# Tuning an antibody Fv against Immunity protein 35

The target is Immunity protein 35 of a polymorphic toxin system from Actinomycetes.

Target sequence: MNIQELSALLQSKGVPADAYSIGSDSNESYCLLLEQGSWHVYYSERGNRNEERVYTSEADACQALLDMLLRDRTVQSYMRDN

Starting Fv, numbered sequentially along each chain: VH: DVQLQESGPSLVKPSQTLSLTCSVTGDSITSGPWSWIRKFPGNRLEYMGYVGRTGHIAYNPSLKSRISITRDTSKNQYYLDLNSVTTEDTATYYCANDSKGYWGQGTLVTVSA VL: DIVLTQSPATLSVTPGNSVSLSCRASQSVSNYLHWYQQKSHESPRLLIKAASTLLSGIPSRFSGSGSGTDFTLSINSVETEDFGMYFCQQDVNSHVTFGGGTKLEIK

This is the structural model for those sequences.
């Protein structure tokens, strides 16, 4: 799974667009970005990278972002209500 | 409707610990940053710290040696402990999710001998 | 520390006139600059999020502009209910800070 496939999958599952950011940091979002050949996945909050994981594979990073979003209680609540 | 309510003593003696509780209804305290903010006489606001969505805690560096913020997700409450208070800690204390603009009514805490 | 400097400290205005309040940051805060109103004996009320996003229920006479270090809150045709304190806040990092405030008062 690549970034384009991940974006499409998240939209099809009803994940709020403001819950994640692919390619750049965004406050109060789960972020996926490439830095110096490594893929970083984390929750961004006021300049902190919380629960950060680093991968060498785009596919592994995309799966990690998906898993983080689907386990988040606030995202789950939004998806349930919509 | 999201509601926040501060509770705790209105009078604390110098050198003691100031302890406050914020009770939240209408939203989960795991949903975002939940903070303590105080207003001094003279209309100066000071951000004290917060507990974030993942449980990460951040403190104002000037308070870091004597502040503690904790949460209890089963009660949907979070707490402030401020150790070794002086009269300079006299202020109105607010709990807030300042990211969304949710604020408690504020509680005046006076530090006096 | 990111210092937010608000000017003027006090602004006297006749209802019906328009005003602008300044907030300047000591370093870039991008658009992570927010505006609050606080009236006497009330809690702060969030007016503007992320420099320019008006919160639901806030009158359209309020608007915000700027990015980086220079920010403005504008009130078009001030009403008597608008008098009070106005604060800017930045949360670009976890050391969140407020400006010193501008008092808006009747002329």
């Amino acid at each position: 799974m690549n970034i384009q496939e991940l974006s499409a999958l998240l939209q099809s599952k009803g994940v709020p667009a403001d819950a994640y950011s692919i390619g750049s940091d965004s406050n109060e979002s789960y972020c996926l970005l490439l830095e110096q050949g490594s893929w970083h996945v984390y929750y961004s909050e006021r300049g902190n990278r919380n629960e950060e994981r680093v991968y060498t594979s785009e596919a592994d990073a995309c799966q990690a972002l998906l898993d983080m979003l689907l386990r988040d209680r606030t995202v789950q609540s939004y998806m349930r209500d919509n | 409707d999201v509601q926040l309510q501060e509770s705790g003593p209105s009078l604390v003696k110098p050198s003691q610990t100031l302890s406050l509780t914020c009770s939240v209804t209408g939203d989960s305290i795991t949903s975002g940053p939940w903070s303590w903010i105080r207003k001094f006489p003279g209309n100066r606001l000071e951000y004290m710290g917060y507990v974030g969505r993942t449980g990460h805690i951040a403190y104002n560096p000037s308070l870091k040696s004597r502040i503690s913020i904790t949460r209890d997700t089963s009660k949907n409450q979070y707490y402030l402990d401020l150790n070794s208070v002086t009269t300079e800690d006299t202020a109105t204390y607010y709990c807030a999710n300042d990211s969304k603009g949710y604020w408690g009514q504020g509680t005046l805490v006076t530090v006096s001998a | 520390d990111i210092v937010l400097t608000q000017s003027p400290a006090t602004l006297s205005v006749t209802p019906g006139n328009s005003v602008s309040l300044s907030c300047r940051a000591s370093q870039s805060v991008s658009n992570y600059l927010h505006w609050y109103q606080q009236k006497s004996h009330e809690s702060p009320r969030l007016l503007i999020k992320a420099a320019s996003t008006l919160l639901s229920g806030i009158p359209s006479r309020f608007s915000g502009s700027g990015s980086g270090t220079d920010f403005t809150l504008s009130i078009n045709s001030v009403e008597t209910e608008d008098f009070g304190m106005y604060f800017c806040q930045q949360d670009v990092n976890s050391h969140v800070t407020f400006g010193g405030g501008t008092k808006l008062e009747i002329k």

Every structure and outcome here is a model's prediction, not an experimental measurement.

## The heavy-chain loops and their neighbors

The first candidate combines heavy-chain p.Ser31Asn/p.Arg53Leu with light-chain p.Asn93Ser. Arg53 forms a salt bridge with target Asp72, rests against Tyr43 and Thr74, and makes a backbone hydrogen bond to Glu45. Ser31 and Asn93 only graze target Thr74 and Arg46, respectively.

In the model, these swaps seem very unfavorable to binding, and no reliable bound structure emerges. Losing the arginine's charge is a plausible cause, though three simultaneous swaps cannot establish that. The starting design remains the parent, the best design so far.

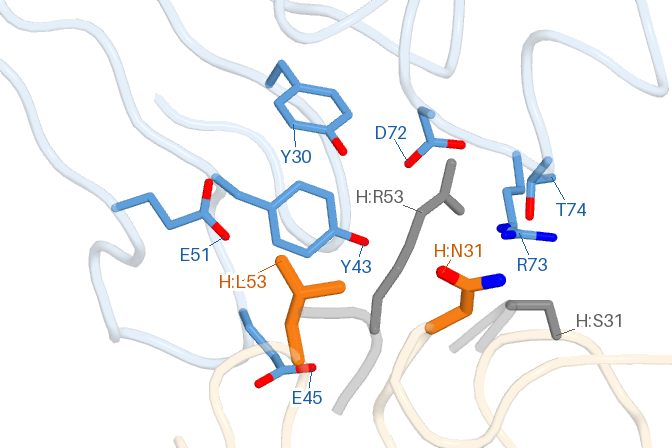
Heavy-chain p.Ser31Asn/p.Arg53Leu near target Tyr43, Asp72 and Thr74, with old side chains gray, new ones orange and target residues blue. The close-ups each come from a single predicted structure, whose polar contacts are dashed; the description keeps to bonds found in a majority of the models.

Heavy-chain p.Thr54Ile changes a CDR-H2 residue lying against target Tyr43, Asn50 and Glu51. The predicted bond with the target is weaker than the parent's. Ile54 keeps the latter two contacts but loses Tyr43, and heavy-chain Arg53 leaves target Thr74. This polar patch may suit a small hydroxyl-bearing side chain better than a bulkier hydrocarbon.

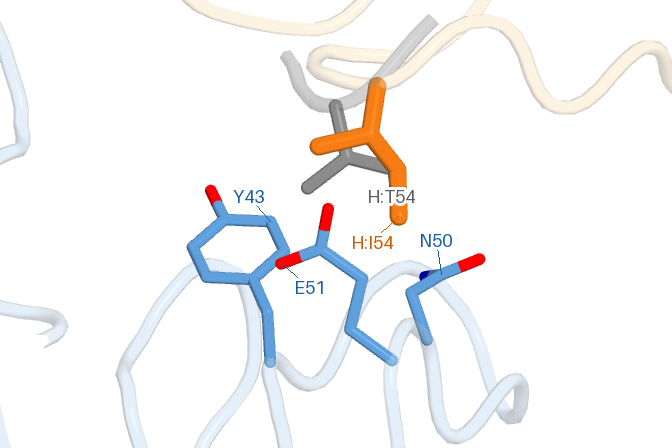
Heavy-chain p.Thr54Ile beside target Tyr43, Asn50 and Glu51.

In CDR-H3, heavy-chain p.Ser99Asp replaces a serine that hydrogen-bonds to target Glu28. Computed affinity after the swap is reduced. Asp99 still touches Glu28, but the hydrogen bond is gone, and the two acids probably repel. New hydrogen bonds from light-chain Tyr32 to target Asp25 apparently do not compensate.

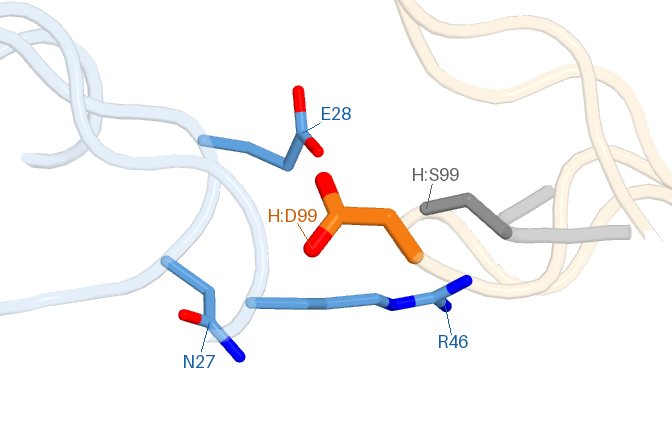
Heavy-chain p.Ser99Asp with target Asn27, Glu28 and Arg46.

Heavy-chain p.His56Tyr alters a CDR-H2 histidine that hydrogen-bonds to target Asn48 and leans on Asn50. This candidate shows a predicted gain in affinity and becomes the parent. Tyr56 lies against both asparagines, without the hydrogen bond, and heavy-chain Ser31 settles onto target Thr74. The larger ring may cover the two amides more effectively.

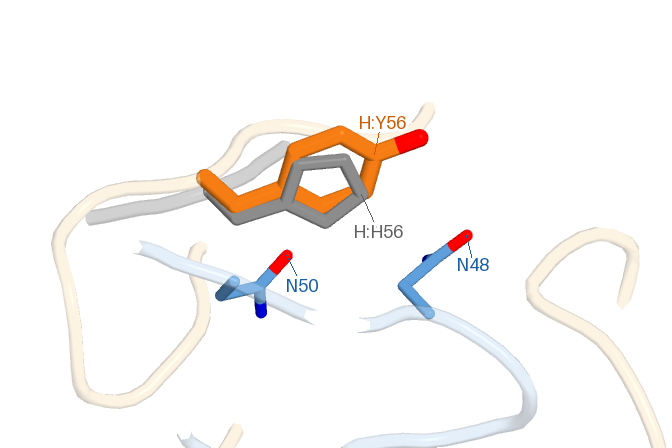
Heavy-chain p.His56Tyr next to target Asn48 and Asn50.

## The glycines beside target Glu45

Heavy-chain p.Gly32Asn adds a side chain in CDR-H1, where glycine only brushes target Glu45. The resulting binder is predicted to underperform the parent by a wide margin. The model cannot place it with confidence, so no contacts explain the drop. There may be too little room for asparagine.

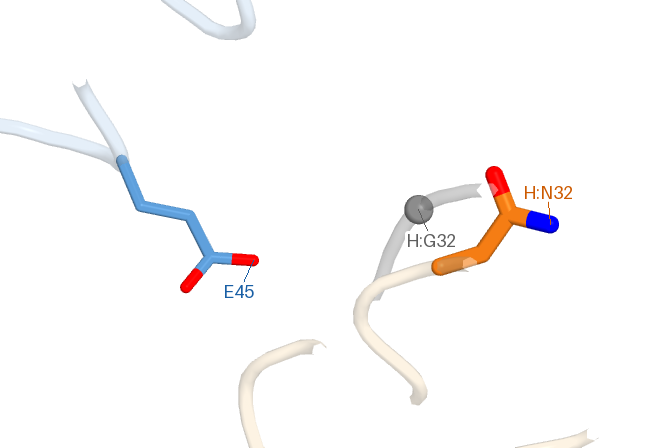
Heavy-chain p.Gly32Asn near target Glu45.

Heavy-chain p.Gly52Asp changes a CDR-H2 glycine that also skims target Glu45. Placed in the parent, it appears strongly unfavorable to modelled binding, again leaving no dependable complex. Crowding, repulsion from the glutamate or a distorted loop could each be responsible.

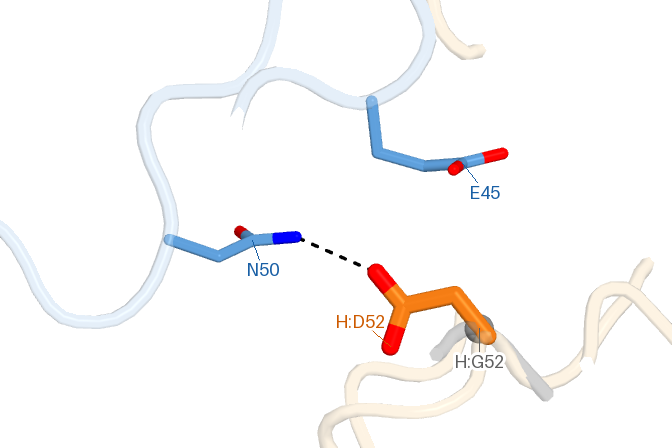
Heavy-chain p.Gly52Asp with target Glu45 and Asn50.

## Heavy-chain position 53 and the light-chain loops

Next, heavy-chain p.Arg53Lys comes with light-chain p.Ser94Asp. Arg53 holds the salt bridge to target Asp72, while Ser94 in CDR-L3 hydrogen-bonds to target Arg46, backbone to backbone. Predicted binding is stronger than in the parent, and both swaps carry forward.

Lys53 keeps the bridge and trades target Thr74 for Tyr30. Asp94 retains the backbone bond and adds a hydrogen bond to target Asn48, which heavy-chain Tyr56 now bonds as well. Better engagement of Asn48 is a likely contributor, but neither swap is tested alone.

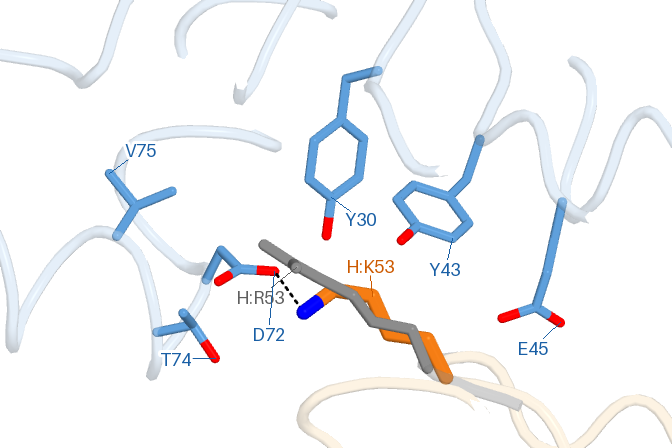
Heavy-chain p.Arg53Lys among target Tyr30, Tyr43, Glu45 and Asp72.

Heavy-chain p.Lys53Arg/p.Ser99Asn joins light-chain p.Asp94Glu. In the parent, Lys53 pairs with target Asp72, Ser99 bonds to target Glu28, and Asp94 bonds to target Arg46 and Asn48. Expected affinity after these swaps is sharply reduced.

Arg53 hydrogen-bonds to target Tyr30 but misses Asp72, Asn99 merely touches target Glu28, and Glu94 loses target Asn48. Heavy-chain Thr54 also sheds all three of its contacts. Together with a new salt bridge from heavy-chain Lys100 to target Asp18, this suggests that the whole Fv has shifted.

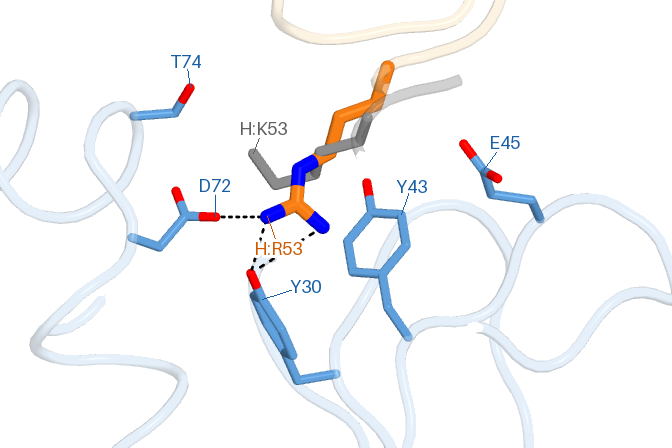
Heavy-chain p.Lys53Arg with target Tyr30, Tyr43, Glu45 and Asp72.

Another candidate pairs heavy-chain p.Lys53Arg with light-chain p.Tyr32Ser/p.Asp94Glu. Lys53 and Asp94 start with the same partners as before, and Tyr32 in CDR-L1 rests on target Asn27. The model gives a gain in affinity, making this the new parent.

Arg53 bridges to target Asp72, Glu94 keeps both hydrogen bonds, and Ser32 makes no lasting contact. Heavy-chain Tyr56 loses target Asn48, so the contacts do not readily explain the gain. Since the previous candidate also carries Arg53 and Glu94, the gap between the two must come from heavy-chain position 99, light-chain position 32, or both.

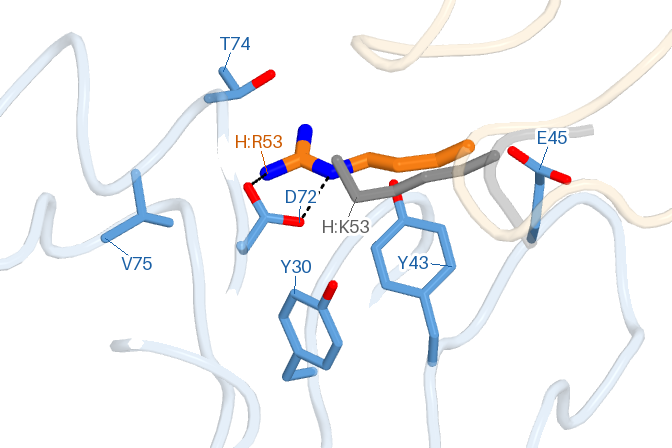
Heavy-chain p.Lys53Arg beside target Tyr43, Asp72, Thr74 and Val75.

## Around target Arg46

Light-chain p.Asp91Gly removes a CDR-L3 side chain that presses against target Arg46 and forms a salt bridge with it. This binder is predicted to underperform the parent. Gly91 hardly reaches the arginine, and although heavy-chain Ser99 gains a hydrogen bond to it, a neutral hydroxyl is probably a poor substitute for the lost charge.

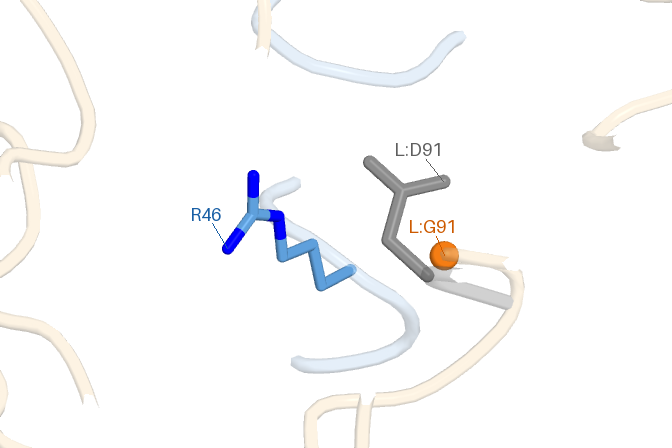
Light-chain p.Asp91Gly next to target Arg46.

Heavy-chain p.Arg53Leu with light-chain p.Asn91 in place of aspartate (p.Asp91Asn) changes salt-bridge partners of target Asp72 and Arg46, respectively. The combination seems highly unfavorable to computed binding.

Leu53 keeps target Tyr43 and the backbone bond to Glu45. Asn91 still touches target Arg46 and adds hydrogen bonds to Asn27 and Glu28. Both salt bridges are gone, however, and they likely matter more than the added bonds.

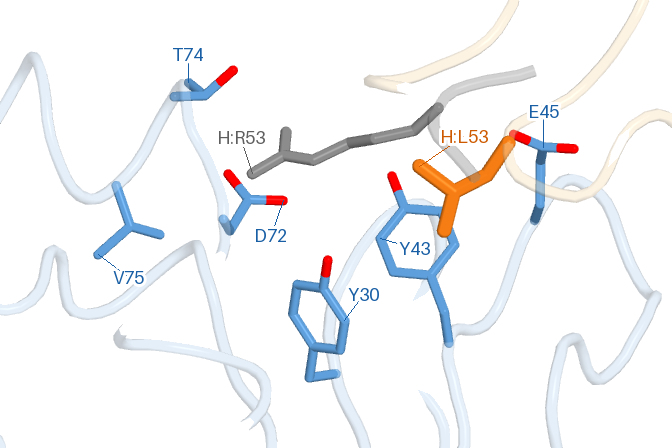
Heavy-chain p.Arg53Leu among target Tyr43, Glu45, Asp72 and Thr74.

Light-chain p.Asp91Tyr/p.Asn93Leu/p.Glu94Gln reworks three neighbors of target Arg46. Asp91 pairs with its charge, Asn93 grazes it, and Glu94 bonds to its backbone and to target Asn48. Predicted affinity is reduced.

Tyr91 and Leu93 make only glancing contacts, while Gln94 preserves both hydrogen bonds. The missing salt bridge is the leading suspect, consistent with the glycine swap at light-chain position 91, though the other swaps may contribute.

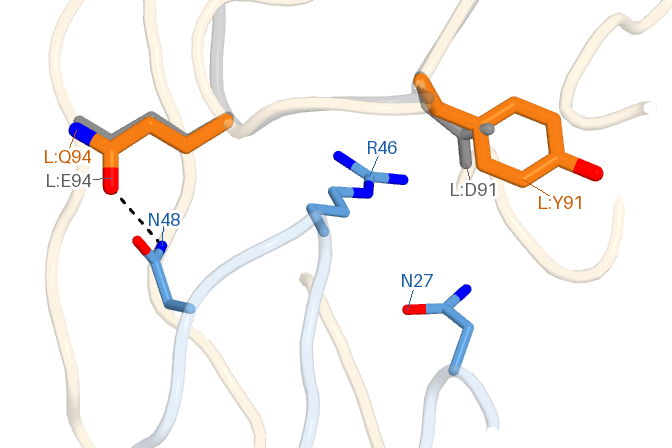
Light-chain p.Asp91Tyr/p.Glu94Gln with target Asn27, Arg46 and Asn48.

## Along CDR-H2

Heavy-chain p.Arg53Asn changes only the arginine that contacts target Tyr43, Glu45, Asp72 and Thr74. The candidate shows a large predicted loss in affinity, with no trustworthy bound arrangement. This isolates the importance of position 53: asparagine, short and neutral, presumably cannot replace the long reach to Asp72.

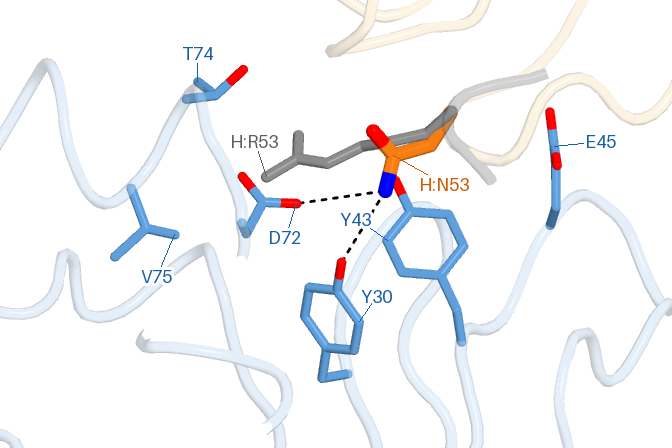
Heavy-chain p.Arg53Asn near target Tyr43, Glu45, Asp72 and Thr74.

Heavy-chain p.Tyr50Gln/p.Arg53Thr replaces that same arginine and a tyrosine lying against target Arg46. This binder falls far short of the parent in modelled binding, and its placement is uncertain. Losing the arginine could be enough to explain this, so the cost of the tyrosine swap remains unknown.

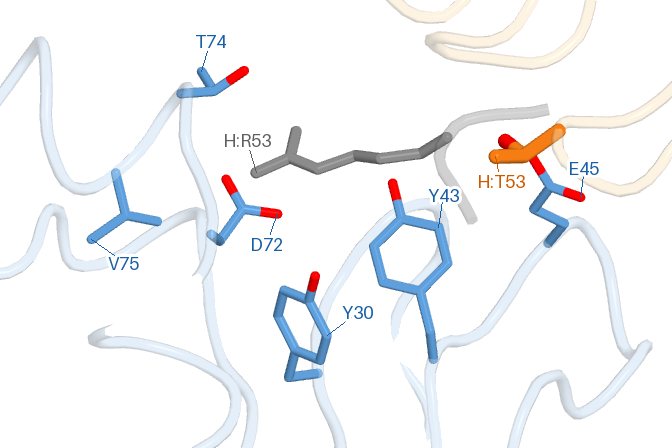
Heavy-chain p.Arg53Thr with target Tyr43, Glu45, Asp72 and Thr74.

Heavy-chain p.Tyr56Glu puts an acid in place of the ring resting on target Asn50. In the parent, the swap is predicted to be very unfavorable to binding. Glu56 still touches Asn50, though heavy-chain Thr54 no longer does. That small change hardly explains so large a drop. Losing the ring and adding negative charge to an already acidic site may both play a part.

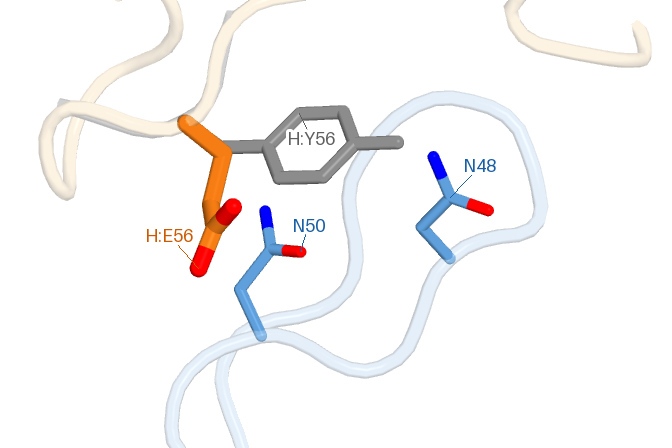
Heavy-chain p.Tyr56Glu beside target Asn48 and Asn50.

## The whole interface

The best design carries heavy-chain p.His56Tyr and light-chain p.Tyr32Ser/p.Ser94Glu relative to the start. It is predicted to bind far better than the starting Fv, with a confidently modelled interface.

Final Fv: VH: DVQLQESGPSLVKPSQTLSLTCSVTGDSITSGPWSWIRKFPGNRLEYMGYVGRTGYIAYNPSLKSRISITRDTSKNQYYLDLNSVTTEDTATYYCANDSKGYWGQGTLVTVSA VL: DIVLTQSPATLSVTPGNSVSLSCRASQSVSNSLHWYQQKSHESPRLLIKAASTLLSGIPSRFSGSGSGTDFTLSINSVETEDFGMYFCQQDVNEHVTFGGGTKLEIK

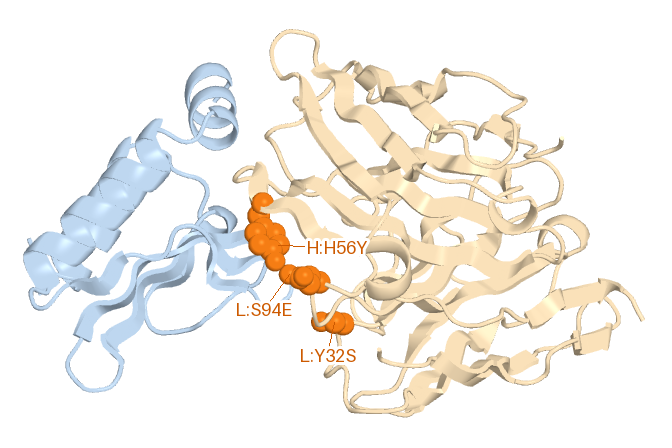
The final complex, with the target pale blue, the binder pale orange and side chains that differ from the start as orange spheres.

The predictions favor two charged anchors. One is a long, positive side chain at heavy-chain position 53, arginine or lysine, reaching target Asp72. The other is a pocket for target Arg46, where light-chain Asp91 and heavy-chain Asp98 supply negative charge. Heavy-chain Pro33, Tyr47 and Tyr50 and light-chain Val96 complete the pocket, although of all its residues only Asp91 is tested alone.

Around these anchors, the model prefers an aromatic tyrosine at heavy-chain 56 against target Asn50, threonine at heavy-chain 54, and serine at heavy-chain 99 bonding to target Glu28. An acid at light-chain 94 that reaches target Asn48 and a small serine at light-chain 32 feature in the gains, but only alongside other swaps.

The predictions argue against neutralizing either anchor, replacing the glycines at heavy-chain 32 and 52 with larger polar residues, or placing acids at heavy-chain 56 and 99. In these candidates, extra hydrogen bonds do not make up for losing an anchoring salt bridge.